# Mutations in a minibinder against a TfoX N-terminal domain-containing protein

## The target surface and the starting design

The target is an alphaproteobacterial TfoX N-terminal domain-containing protein. The binder, a 75-residue minibinder, covers a patch with an exposed aromatic residue, Phe26, beside a nonpolar area formed by Met25, Leu40 and Met77. Around these lie the basic residues Lys49, Lys107 and Arg108, the acidic Asp43, and the loop residues Tyr68 and Glu69.

Target sequence: MLDASFKDYVIDQLRDVGGAGARAMFGGFGIYKGGVMFGLIADDELYFKVDDSNRPDFEARKSKPFVYEGKGKPIAMSYWRVPDDVLEDTDQLRAWALKAHEVAFKKRTTPAAQPRRRFRATTRARR

Starting binder sequence: QDEYGPFPPDAEPMDDEDVGIIRAALQRARRRGSRRQRRLFLRALRRFYRENYDLLSPEIRRELEEVIAEAEAAL

Predicted structure:
């Protein structure tokens, strides 16, 4: 767990998002709005939740996903580094944060991940 | 009081990516942490698993058990 100076800066930069907060978590901070985690801080870097709808914005800035070693190989998460210029511009940050929150909210409130529980038994695999 | 803990709200089930966040934290503790810090990580993870067991899917339980075993081996 690093000191809280960067986390405090990020939360201040997010003040116009409304209801954004940080909670200490294993090795960093989770960034939440309305009980939904849409970002994380690890090693003084900010990451936002990404899916197909916002990935092009991150790729255009040559951002990269957060990667960890899973079962002997690298695994990319759906959290991507927020570019420095976006972090430092509160209007851009707000836009990117609200989009990331929409992505995270949809994943948690959309029960599409359960339609196969009745009739597909073996490949209810990760999507 | 922290109603959310280090993970999503109690109304939302924990998923594979939530476990990934924990794995990433373990890997940082192994690479950069003291033995004391790794022990504290393990204690926190065991407490979380015990306290939330009934809220976890069987798949997530297996995943967290693997992470706990890795954390134990890293002491």
């Amino acid at each position: 767990m690093l000191d809280a100076s960067f986390k405090d800066y990020v939360i201040d930069q997010l003040r116009d998002v409304g209801g954004a907060g940080a909670r200490a978590m294993f090795g960093g901070f989770g960034i939440y709005k309305g009980g939904v985690m849409f970002g994380l801080i690890a090693d003084d870097e900010l990451y936002f939740k990404v899916d197909d709808s916002n990935r092009p914005d991150f790729e255009a800035r040559k951002s990269k996903p957060f990667v960890y070693e899973g079962k002997g190989k690298p695994i990319a998460m759906s959290y991507w580094r927020v570019p420095d210029d976006v972090l430092e511009d509160t209007d851009q940050l707000r836009a990117w944060a609200l989009k990331a929150h929409e992505v995270a909210f949809k994943k948690r409130t959309t029960p599409a991940a359960q339609p196969r529980r009745r009739f597909r038994a073996t490949t209810r695999a990760r999507r | 009081q922290d109603e959310y803990g280090p993970f999503p709200p109690d109304a939302e089930p924990m998923d594979d990516e939530d476990v990934g966040i924990i794995r990433a934290a373990l890997q940082r503790a192994r690479r950069r942490g003291s033995r004391r810090q790794r022990r504290l990580f393990l204690r926190a993870l065991r407490r979380f698993y015990r306290e939330n067991y009934d809220l976890l899917s069987p798949e997530i339980r297996r995943e967290l058990e693997e992470v706990i075993a890795e954390a134990e081996a890293a002491l």

In the starting design, binder helix 1 carries most of the interface. Glu17 pairs with target Lys49 and Lys107 and hydrogen-bonds to Ser78, Ile21 sits among Met25, Leu40 and Met77, and Arg32 pairs with Asp43. Binder residues Phe7, Ile22, Ala25, Phe41, Ala44 and Leu45 surround Phe26.

All structures and all effects on binding described here are computed by a structure prediction model; none has been measured in the laboratory. Each mutant is compared with the working design, the best so far, and replaces it only if its predicted binding is stronger.

## Leu45Phe + Glu63Lys

This mutant changes helix 2 and helix 3 of the binder, and is predicted to weaken binding. Phe45 still touches target Phe26, as Leu45 did. Glu63, however, formed a salt bridge with target Lys71, and Lys63 makes no steady contact. The likely reason is charge: lysine cannot pair with another lysine.

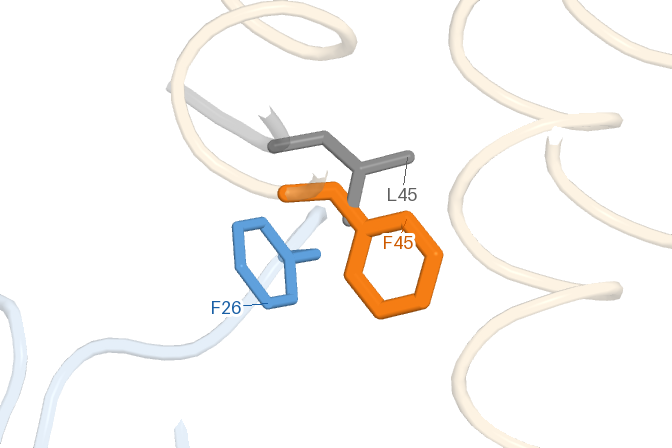
Close-up of Leu45Phe near target Phe26, with the old side chain in gray, the new one in orange and the target's residues in blue. Each close-up shows one of several predicted models, with close polar atoms joined by dashes; the text counts only contacts that most of the models share.

## Asp15Phe + Ile22Glu + Arg23Tyr

Predicted binding is much weaker for this mutant, which alters the loop before helix 1 and the helix itself. In the working design Asp15 pairs with target Lys107, Ile22 lies against Phe26 and Arg23 against Tyr68. The model gives no reliable pose for the mutant, so its new contacts cannot be read. Losing the acid that faces Lys107 and placing a charge beside Phe26 may both contribute.

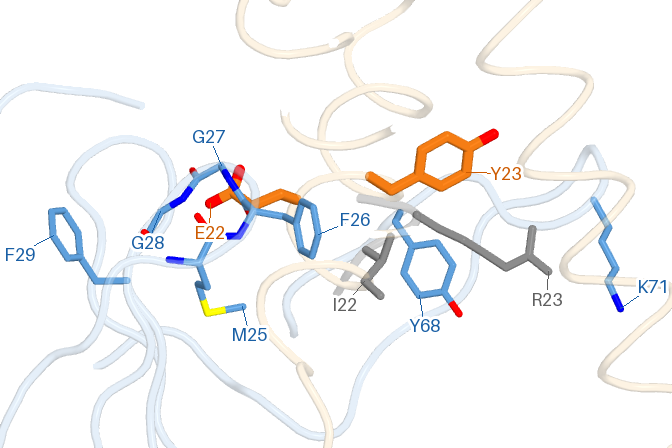
Close-up of Arg23Tyr and Ile22Glu, the mutant laid onto the earlier design's pose, with target Phe26, Tyr68 and Lys71 among the residues drawn.

## Glu3Pro + Glu12Ser

Both mutations lie in the binder's N-terminal loop, and together they are predicted to strengthen binding. The mutant becomes the working design. The contacts do not explain the gain: residue 3 has no steady contact before or after, Ser12 loses the contact Glu12 made with target Arg108, and Glu17 no longer pairs with Lys107 in the shifted pose.

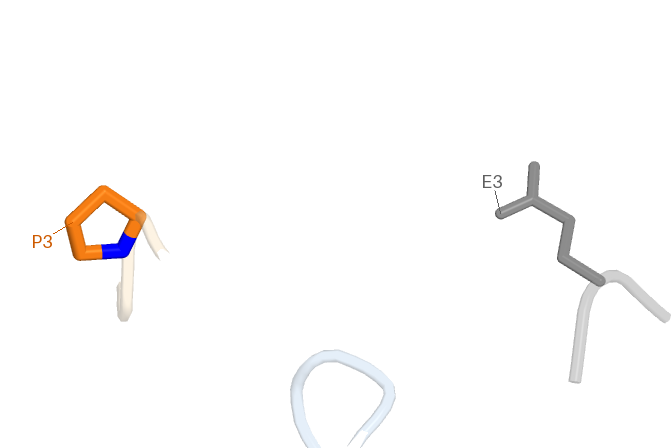
Close-up of Glu3Pro, the old binder laid onto the new pose, with no target residue close enough to be drawn.

## Glu17Asp + Gly20His

On helix 1, this pair is predicted to weaken binding. Asp17 keeps the salt bridge with target Lys49 and a hydrogen bond to the Ser78 side chain, but loses the bond to the Ser78 backbone and the contact with Met77. His20 gains contacts with Tyr68, Ile75 and Met77, which evidently do not compensate. Aspartate's shorter side chain probably reaches this site less well.

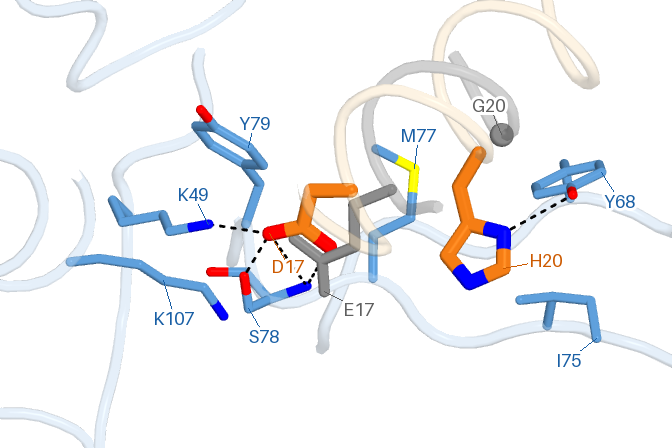
Close-up of Glu17Asp and Gly20His, with target Lys49, Tyr68, Met77 and Ser78 among the residues drawn.

## Glu17Met + Gln27His

Predicted binding is greatly reduced by this pair, also on helix 1. Glu17 had its salt bridge with target Lys49 and its hydrogen bonds to Ser78, while the Gln27 side chain bonded to the backbone of Glu69. No dependable pose remains to show what replaces them. Methionine has no charge to offer Lys49, a plausible part of the loss.

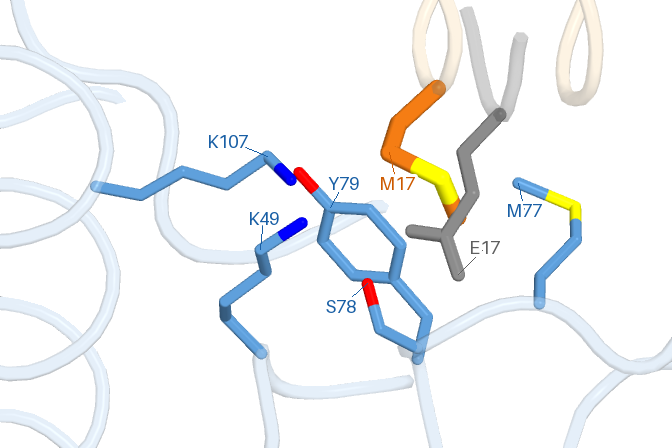
Close-up of Glu17Met, with target Lys49, Met77, Ser78 and Tyr79 among the residues drawn.

## Asp10Asn + Pro13Gln + Gly20Leu

With two loop mutations and one on helix 1, this mutant shows improved predicted binding and is carried forward. Leu20 now lies against target Tyr68, Ile75 and Met77, where Gly20 had only a marginal contact, and the backbone of Gln13 hydrogen-bonds to Arg108. Asn10 has no steady contact. Leucine's nonpolar bulk probably suits its new neighbours, though the three mutations are not separated. The pose shifts, and Glu66 gives up its salt bridge with Lys71.

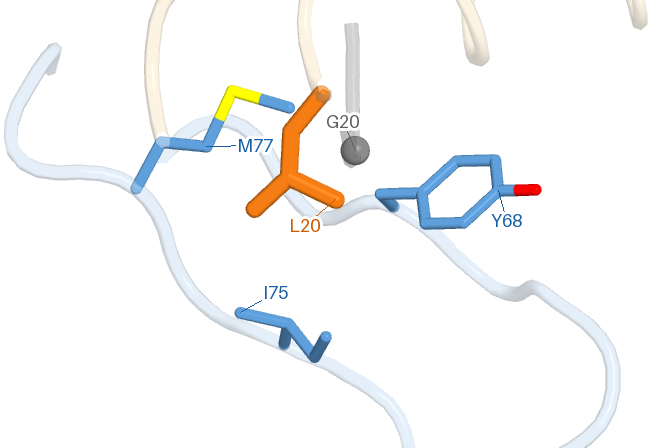
Close-up of Gly20Leu beside target Tyr68, Ile75 and Met77.

## Ala29Gly + Leu45Phe

Here Leu45Phe returns with a helix 1 mutation, and predicted binding is much weaker. Ala29 had no steady target contact, while Leu45 lay against target Phe26. The mutant's pose is too uncertain to interpret. Glycine generally makes helices more flexible, which may matter here, but the pair cannot be untangled.

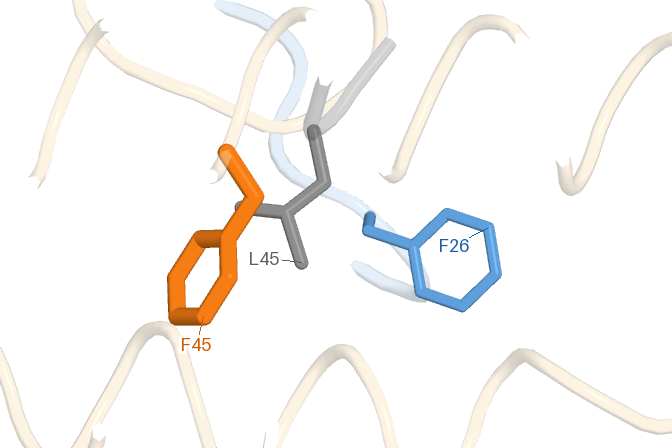
Close-up of Leu45Phe beside target Phe26.

## Gly5Asp + Pro9His + Ile21Pro

This mutant, with two loop mutations and one within helix 1, is predicted to weaken binding severely. Ile21 had nestled against target Met25, Leu40 and Tyr79, and Pro9 against Tyr32 and Gly35; no trustworthy pose shows their replacements. Proline inside a helix tends to disrupt it, so Ile21Pro is a likely contributor.

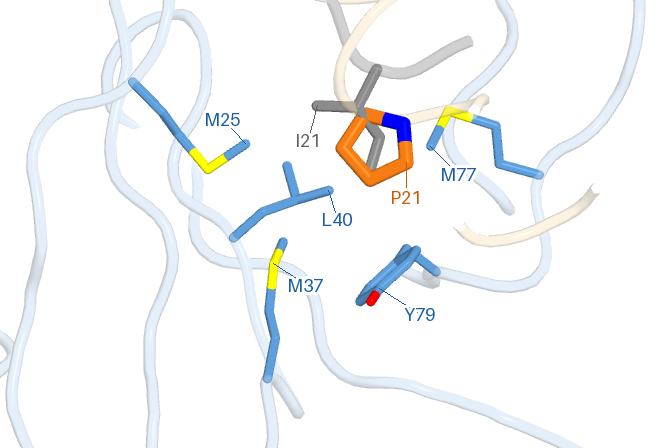
Close-up of Ile21Pro, with target Met25, Met37, Leu40, Met77 and Tyr79.

## Pro3Glu + Pro6Gly + Gln13Tyr

All three mutations fall in the N-terminal loop, and predicted binding is reduced. Tyr13 touches target Arg108 but lacks the backbone hydrogen bond Gln13 made there. Glu3 and Gly6 make only marginal contacts, and in the shifted pose Phe48 leaves Phe26. The lost hydrogen bond may account for some of the decline.

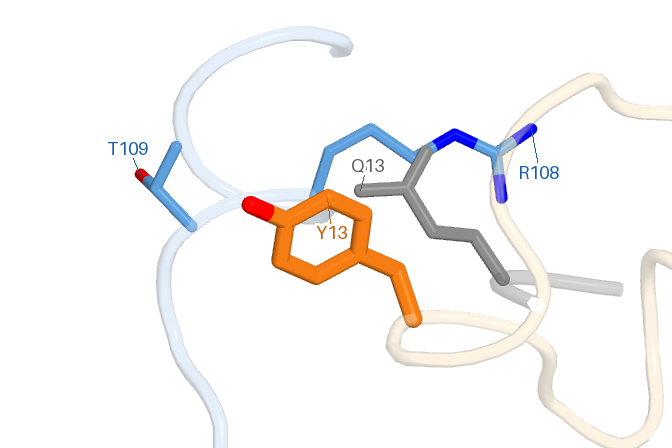
Close-up of Gln13Tyr, with target Arg108 and Thr109.

## Pro6Gly + Pro9Val + Glu63Asp

Pro6Gly reappears with another loop mutation and one on helix 3, and this mutant is predicted to strengthen binding. It becomes the working design. Val9 exchanges target Tyr32 and Gly35 for Arg108, while neighbouring Pro8 gains Met25 and Met37. Asp63 touches nothing steadily. The new nonpolar contacts of Pro8 may help, although Arg28 loses its salt bridge with Asp43 and Phe48 its contact with Phe26.

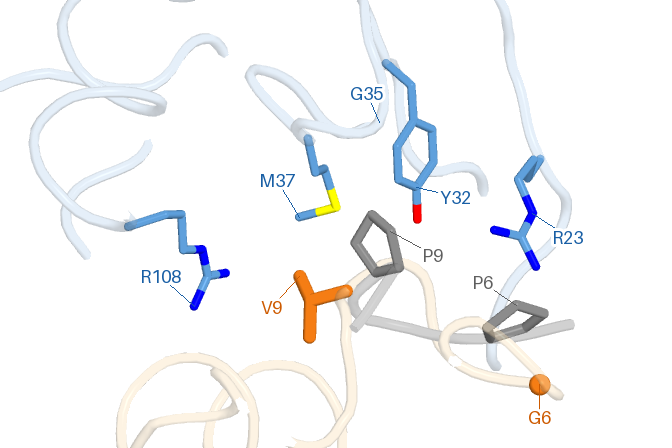
Close-up of Pro9Val and Pro6Gly, with target Arg23, Tyr32, Gly35, Met37 and Arg108.

## Asp15Val + Glu17Trp + Glu59Phe

Predicted binding falls sharply when these three acidic residues become nonpolar. Asp15 had paired with target Lys107 and Arg108, and Glu17 with Lys49; Glu59 made only slight contact with Arg116. The mutant's pose is unreliable. Removing negative charge opposite basic residues is the simplest explanation.

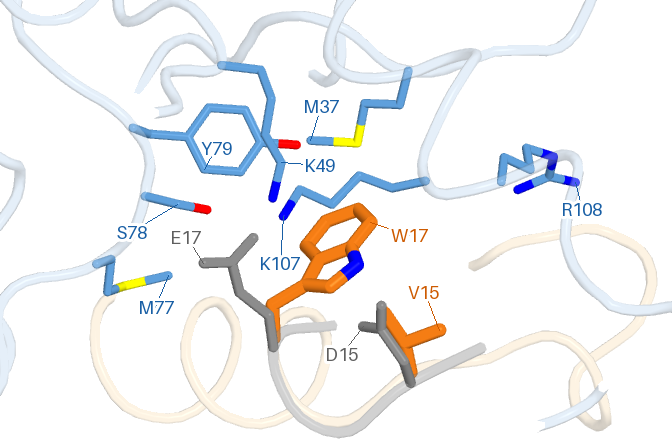
Close-up of Glu17Trp and Asp15Val, with target Lys49, Ser78, Lys107 and Arg108 among the residues drawn.

## Ile21Glu + Asp63Ser

This mutant, altered on helices 1 and 3, is predicted to bind far more weakly. Ile21 rested against target Met25 and Leu40, whereas Asp63 had no steady contact. Although no firm pose is available, a charged glutamate is probably a poor match for those nonpolar neighbours.

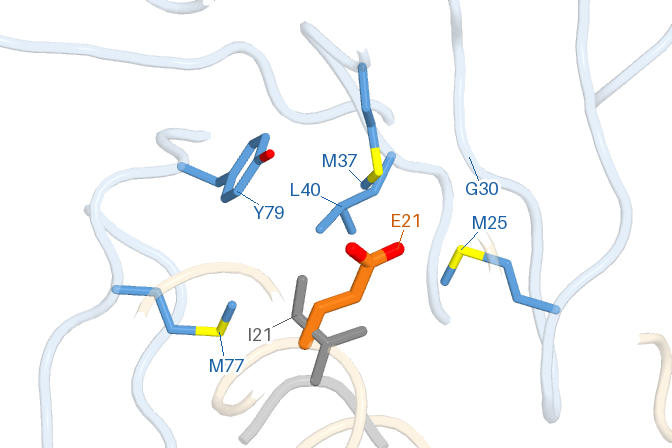
Close-up of Ile21Glu, with target Met25, Leu40 and Met77 among the residues drawn.

## Asp16Gln + Glu17Phe

Another large loss in predicted binding follows from these adjacent mutations at the start of helix 1. Asp16 had no steady contact, but Glu17 held target Lys49 and Ser78. The new arrangement is not modelled with confidence. Phenylalanine cannot supply the charge that paired with Lys49, which likely contributes.

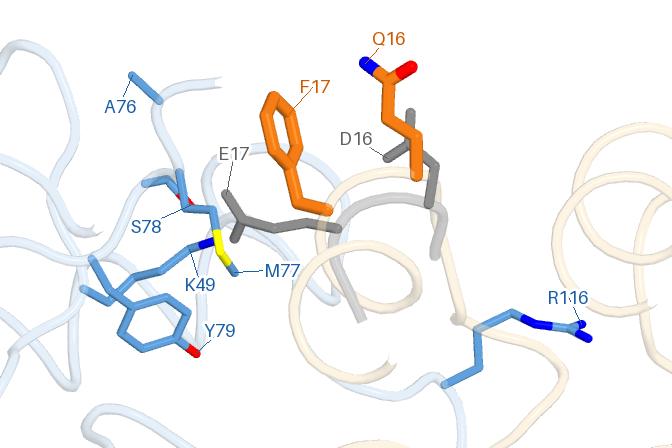
Close-up of Glu17Phe and Asp16Gln, with target Lys49, Met77, Ser78 and Tyr79 among the residues drawn.

## Tyr4Leu + Phe7Gln

In the N-terminal loop, this pair is predicted to weaken binding. Leu4 gains a contact with target Phe26, but Gln7 loses the one Phe7 made there, forming a backbone hydrogen bond to Tyr32 instead. The pose shifts and Pro8 moves off Met37. Replacing an aromatic side chain with a polar one beside Phe26 may explain part of the result.

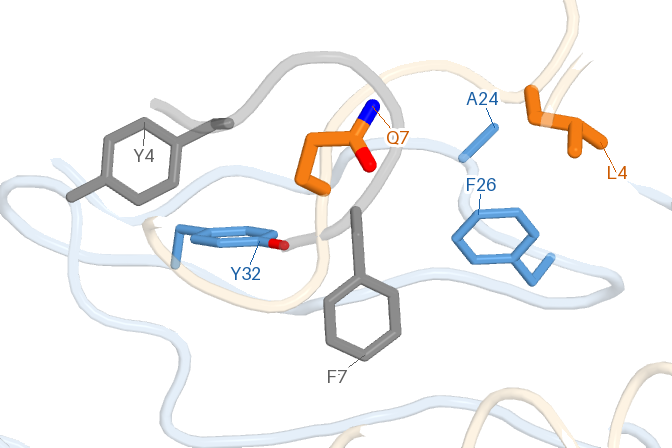
Close-up of Tyr4Leu and Phe7Gln, the old binder laid onto the new pose, with target Ala24, Phe26 and Tyr32.

## Pro8Val + Ile21Leu + Leu45Lys

Spread over the loop and two helices, these mutations leave predicted binding much weaker. Pro8 had touched target Met25 and Met37, Ile21 had touched Met25 and Leu40, and Leu45 had touched Phe26. With no reliable pose, the individual effects stay hidden. A charged lysine in place of leucine beside Phe26 is one plausible cause.

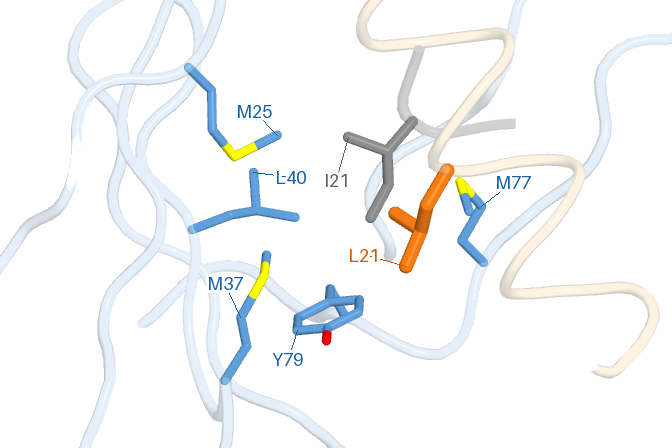
Close-up of Ile21Leu, with target Met25, Met37, Leu40, Met77 and Tyr79.

## Asp18Tyr + Arg28Tyr

Two tyrosines on helix 1 are predicted to weaken binding greatly. Tyr18 loses the salt bridge between Asp18 and target Arg108, and Tyr28 settles against Gly27. The pose shifts: Asp15 and Asp16 now pair with Lys49, but Pro8 leaves Met25 and Met37, and Val9 leaves Arg108. The lost charge pairing at residue 18 probably contributes.

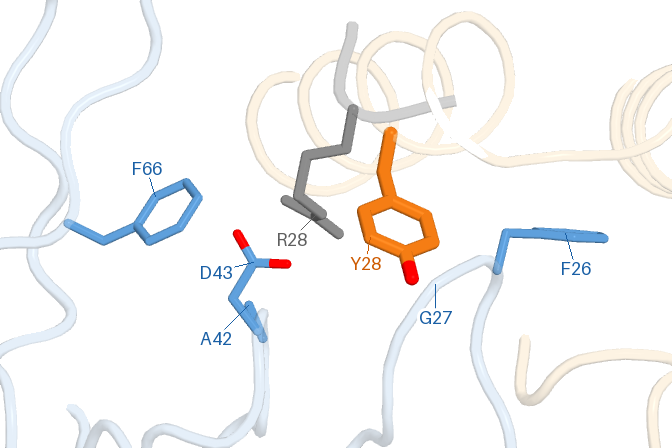
Close-up of Arg28Tyr, with target Phe26, Gly27, Ala42, Asp43 and Phe66.

## Gln13Pro + Ile22Leu + Arg28Tyr

Arg28Tyr occurs again, now with a loop mutation and a second helix 1 mutation, and predicted binding is far weaker. Pro13 keeps its backbone hydrogen bond to target Arg108 but loses the one made by the glutamine side chain. Leu22 has no steady contact, and Phe7 also leaves Phe26. Tyr28 does touch Phe26 and Gly27. Reduced nonpolar contact around Phe26 is a reasonable, partial explanation.

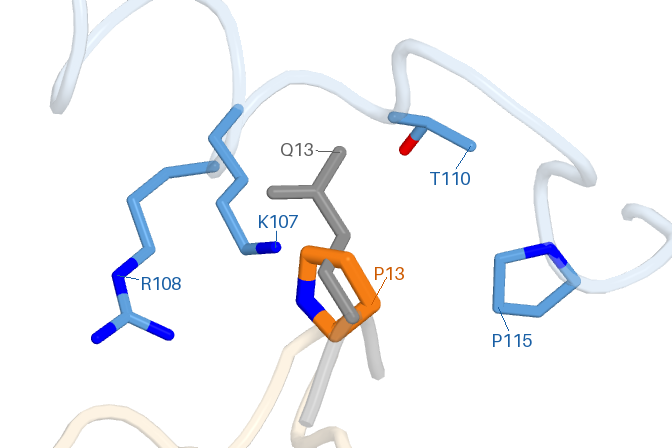
Close-up of Gln13Pro, the old binder laid onto the new pose, with target Lys107, Arg108, Thr110 and Pro115.

## Phe48Gln + Leu55Arg

Both mutations are on helix 2, and predicted binding is improved, so the mutant is carried forward. Gln48 contacts target Phe26, which Phe48 did not do steadily; Arg55 touches nothing steadily. In the N-terminal loop, Gly6 gains a backbone hydrogen bond with Phe26, and Phe7 and Pro8 gain backbone hydrogen bonds to Arg23. These additions may outweigh the lost side-chain bond from Gln13 to Arg108.

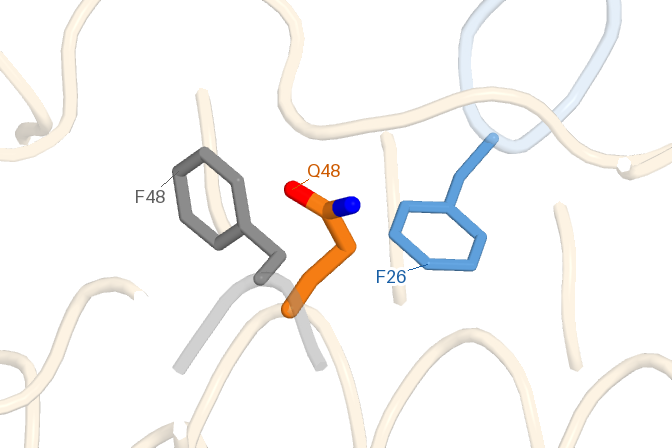
Close-up of Phe48Gln beside target Phe26.

## Glu17Leu + Arg28Tyr + Pro58Trp

Predicted binding is much weaker for this mutant, altered on helices 1 and 3. Glu17 had paired with target Lys49, and the Arg28 side chain had bonded to the backbone of Gly27; Pro58 had no steady contact. The pose cannot be trusted. Leucine, like the other nonpolar residues placed at position 17, offers Lys49 no charge.

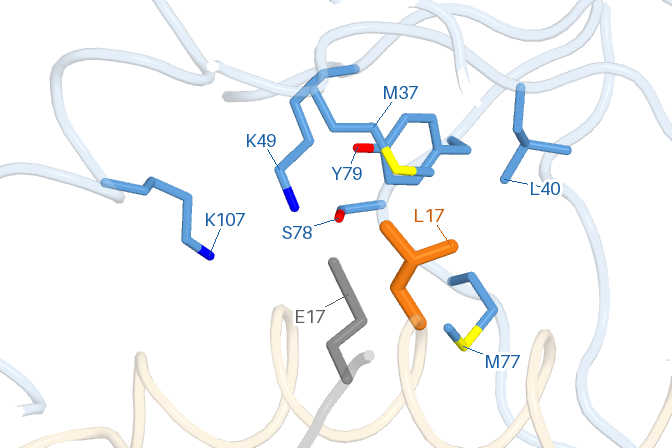
Close-up of Glu17Leu, with target Lys49, Met77, Ser78 and Tyr79 among the residues drawn.

## The final design and what this target wants

The Phe48Gln + Leu55Arg mutant remains the working design and is the overall best, with predicted binding far stronger than that of the starting design.

Final binder sequence: QDPYGGFPVNASQMDDEDVLIIRAALQRARRRGSRRQRRLFLRALRRQYRENYDRLSPEIRRDLEEVIAEAEAAL

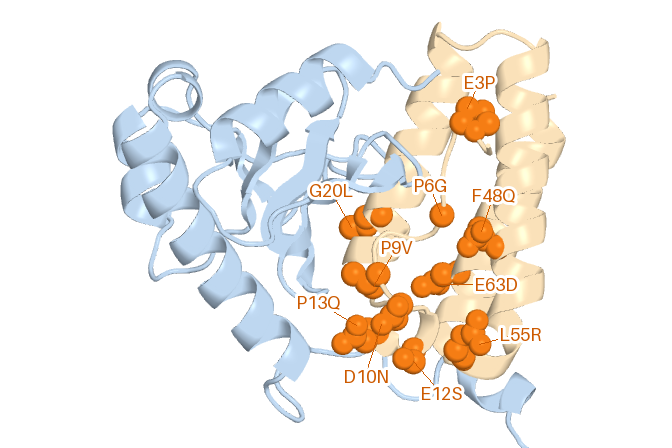
The whole final complex, with the target in pale blue, the binder in pale orange and the side chains that differ from the start as orange spheres.

The predictions favor an acidic edge on the binder facing the target's basic residues. Position 17 is the clearest case: it calls for glutamate, since aspartate is predicted to be weaker and methionine, tryptophan, phenylalanine and leucine much weaker, though always alongside other mutations. Acids also appear to suit positions 15 and 18, opposite Lys107 and Arg108.

Between these charges, the predictions favor nonpolar side chains. Isoleucine at position 21 meets Met25 and Leu40, and proline, glutamate and even leucine there all accompany large losses. Leucine at position 20 fits beside Tyr68, Ile75 and Met77. Around Phe26, the predictions favor keeping Phe7, Ile22 and Leu45, yet Gln48 shows that a polar residue can be tolerated at the rim.

Arginine seems preferable at position 28, as all three mutants with tyrosine there fare much worse. The N-terminal loop can contribute through its backbone, and Pro8 and Val9 add side-chain contacts. Above all, a binder for this surface should avoid uncharged side chains opposite Lys49, charges against the nonpolar patch and proline within helix 1. Because mutations were always combined, these remain computed preferences, not isolated effects.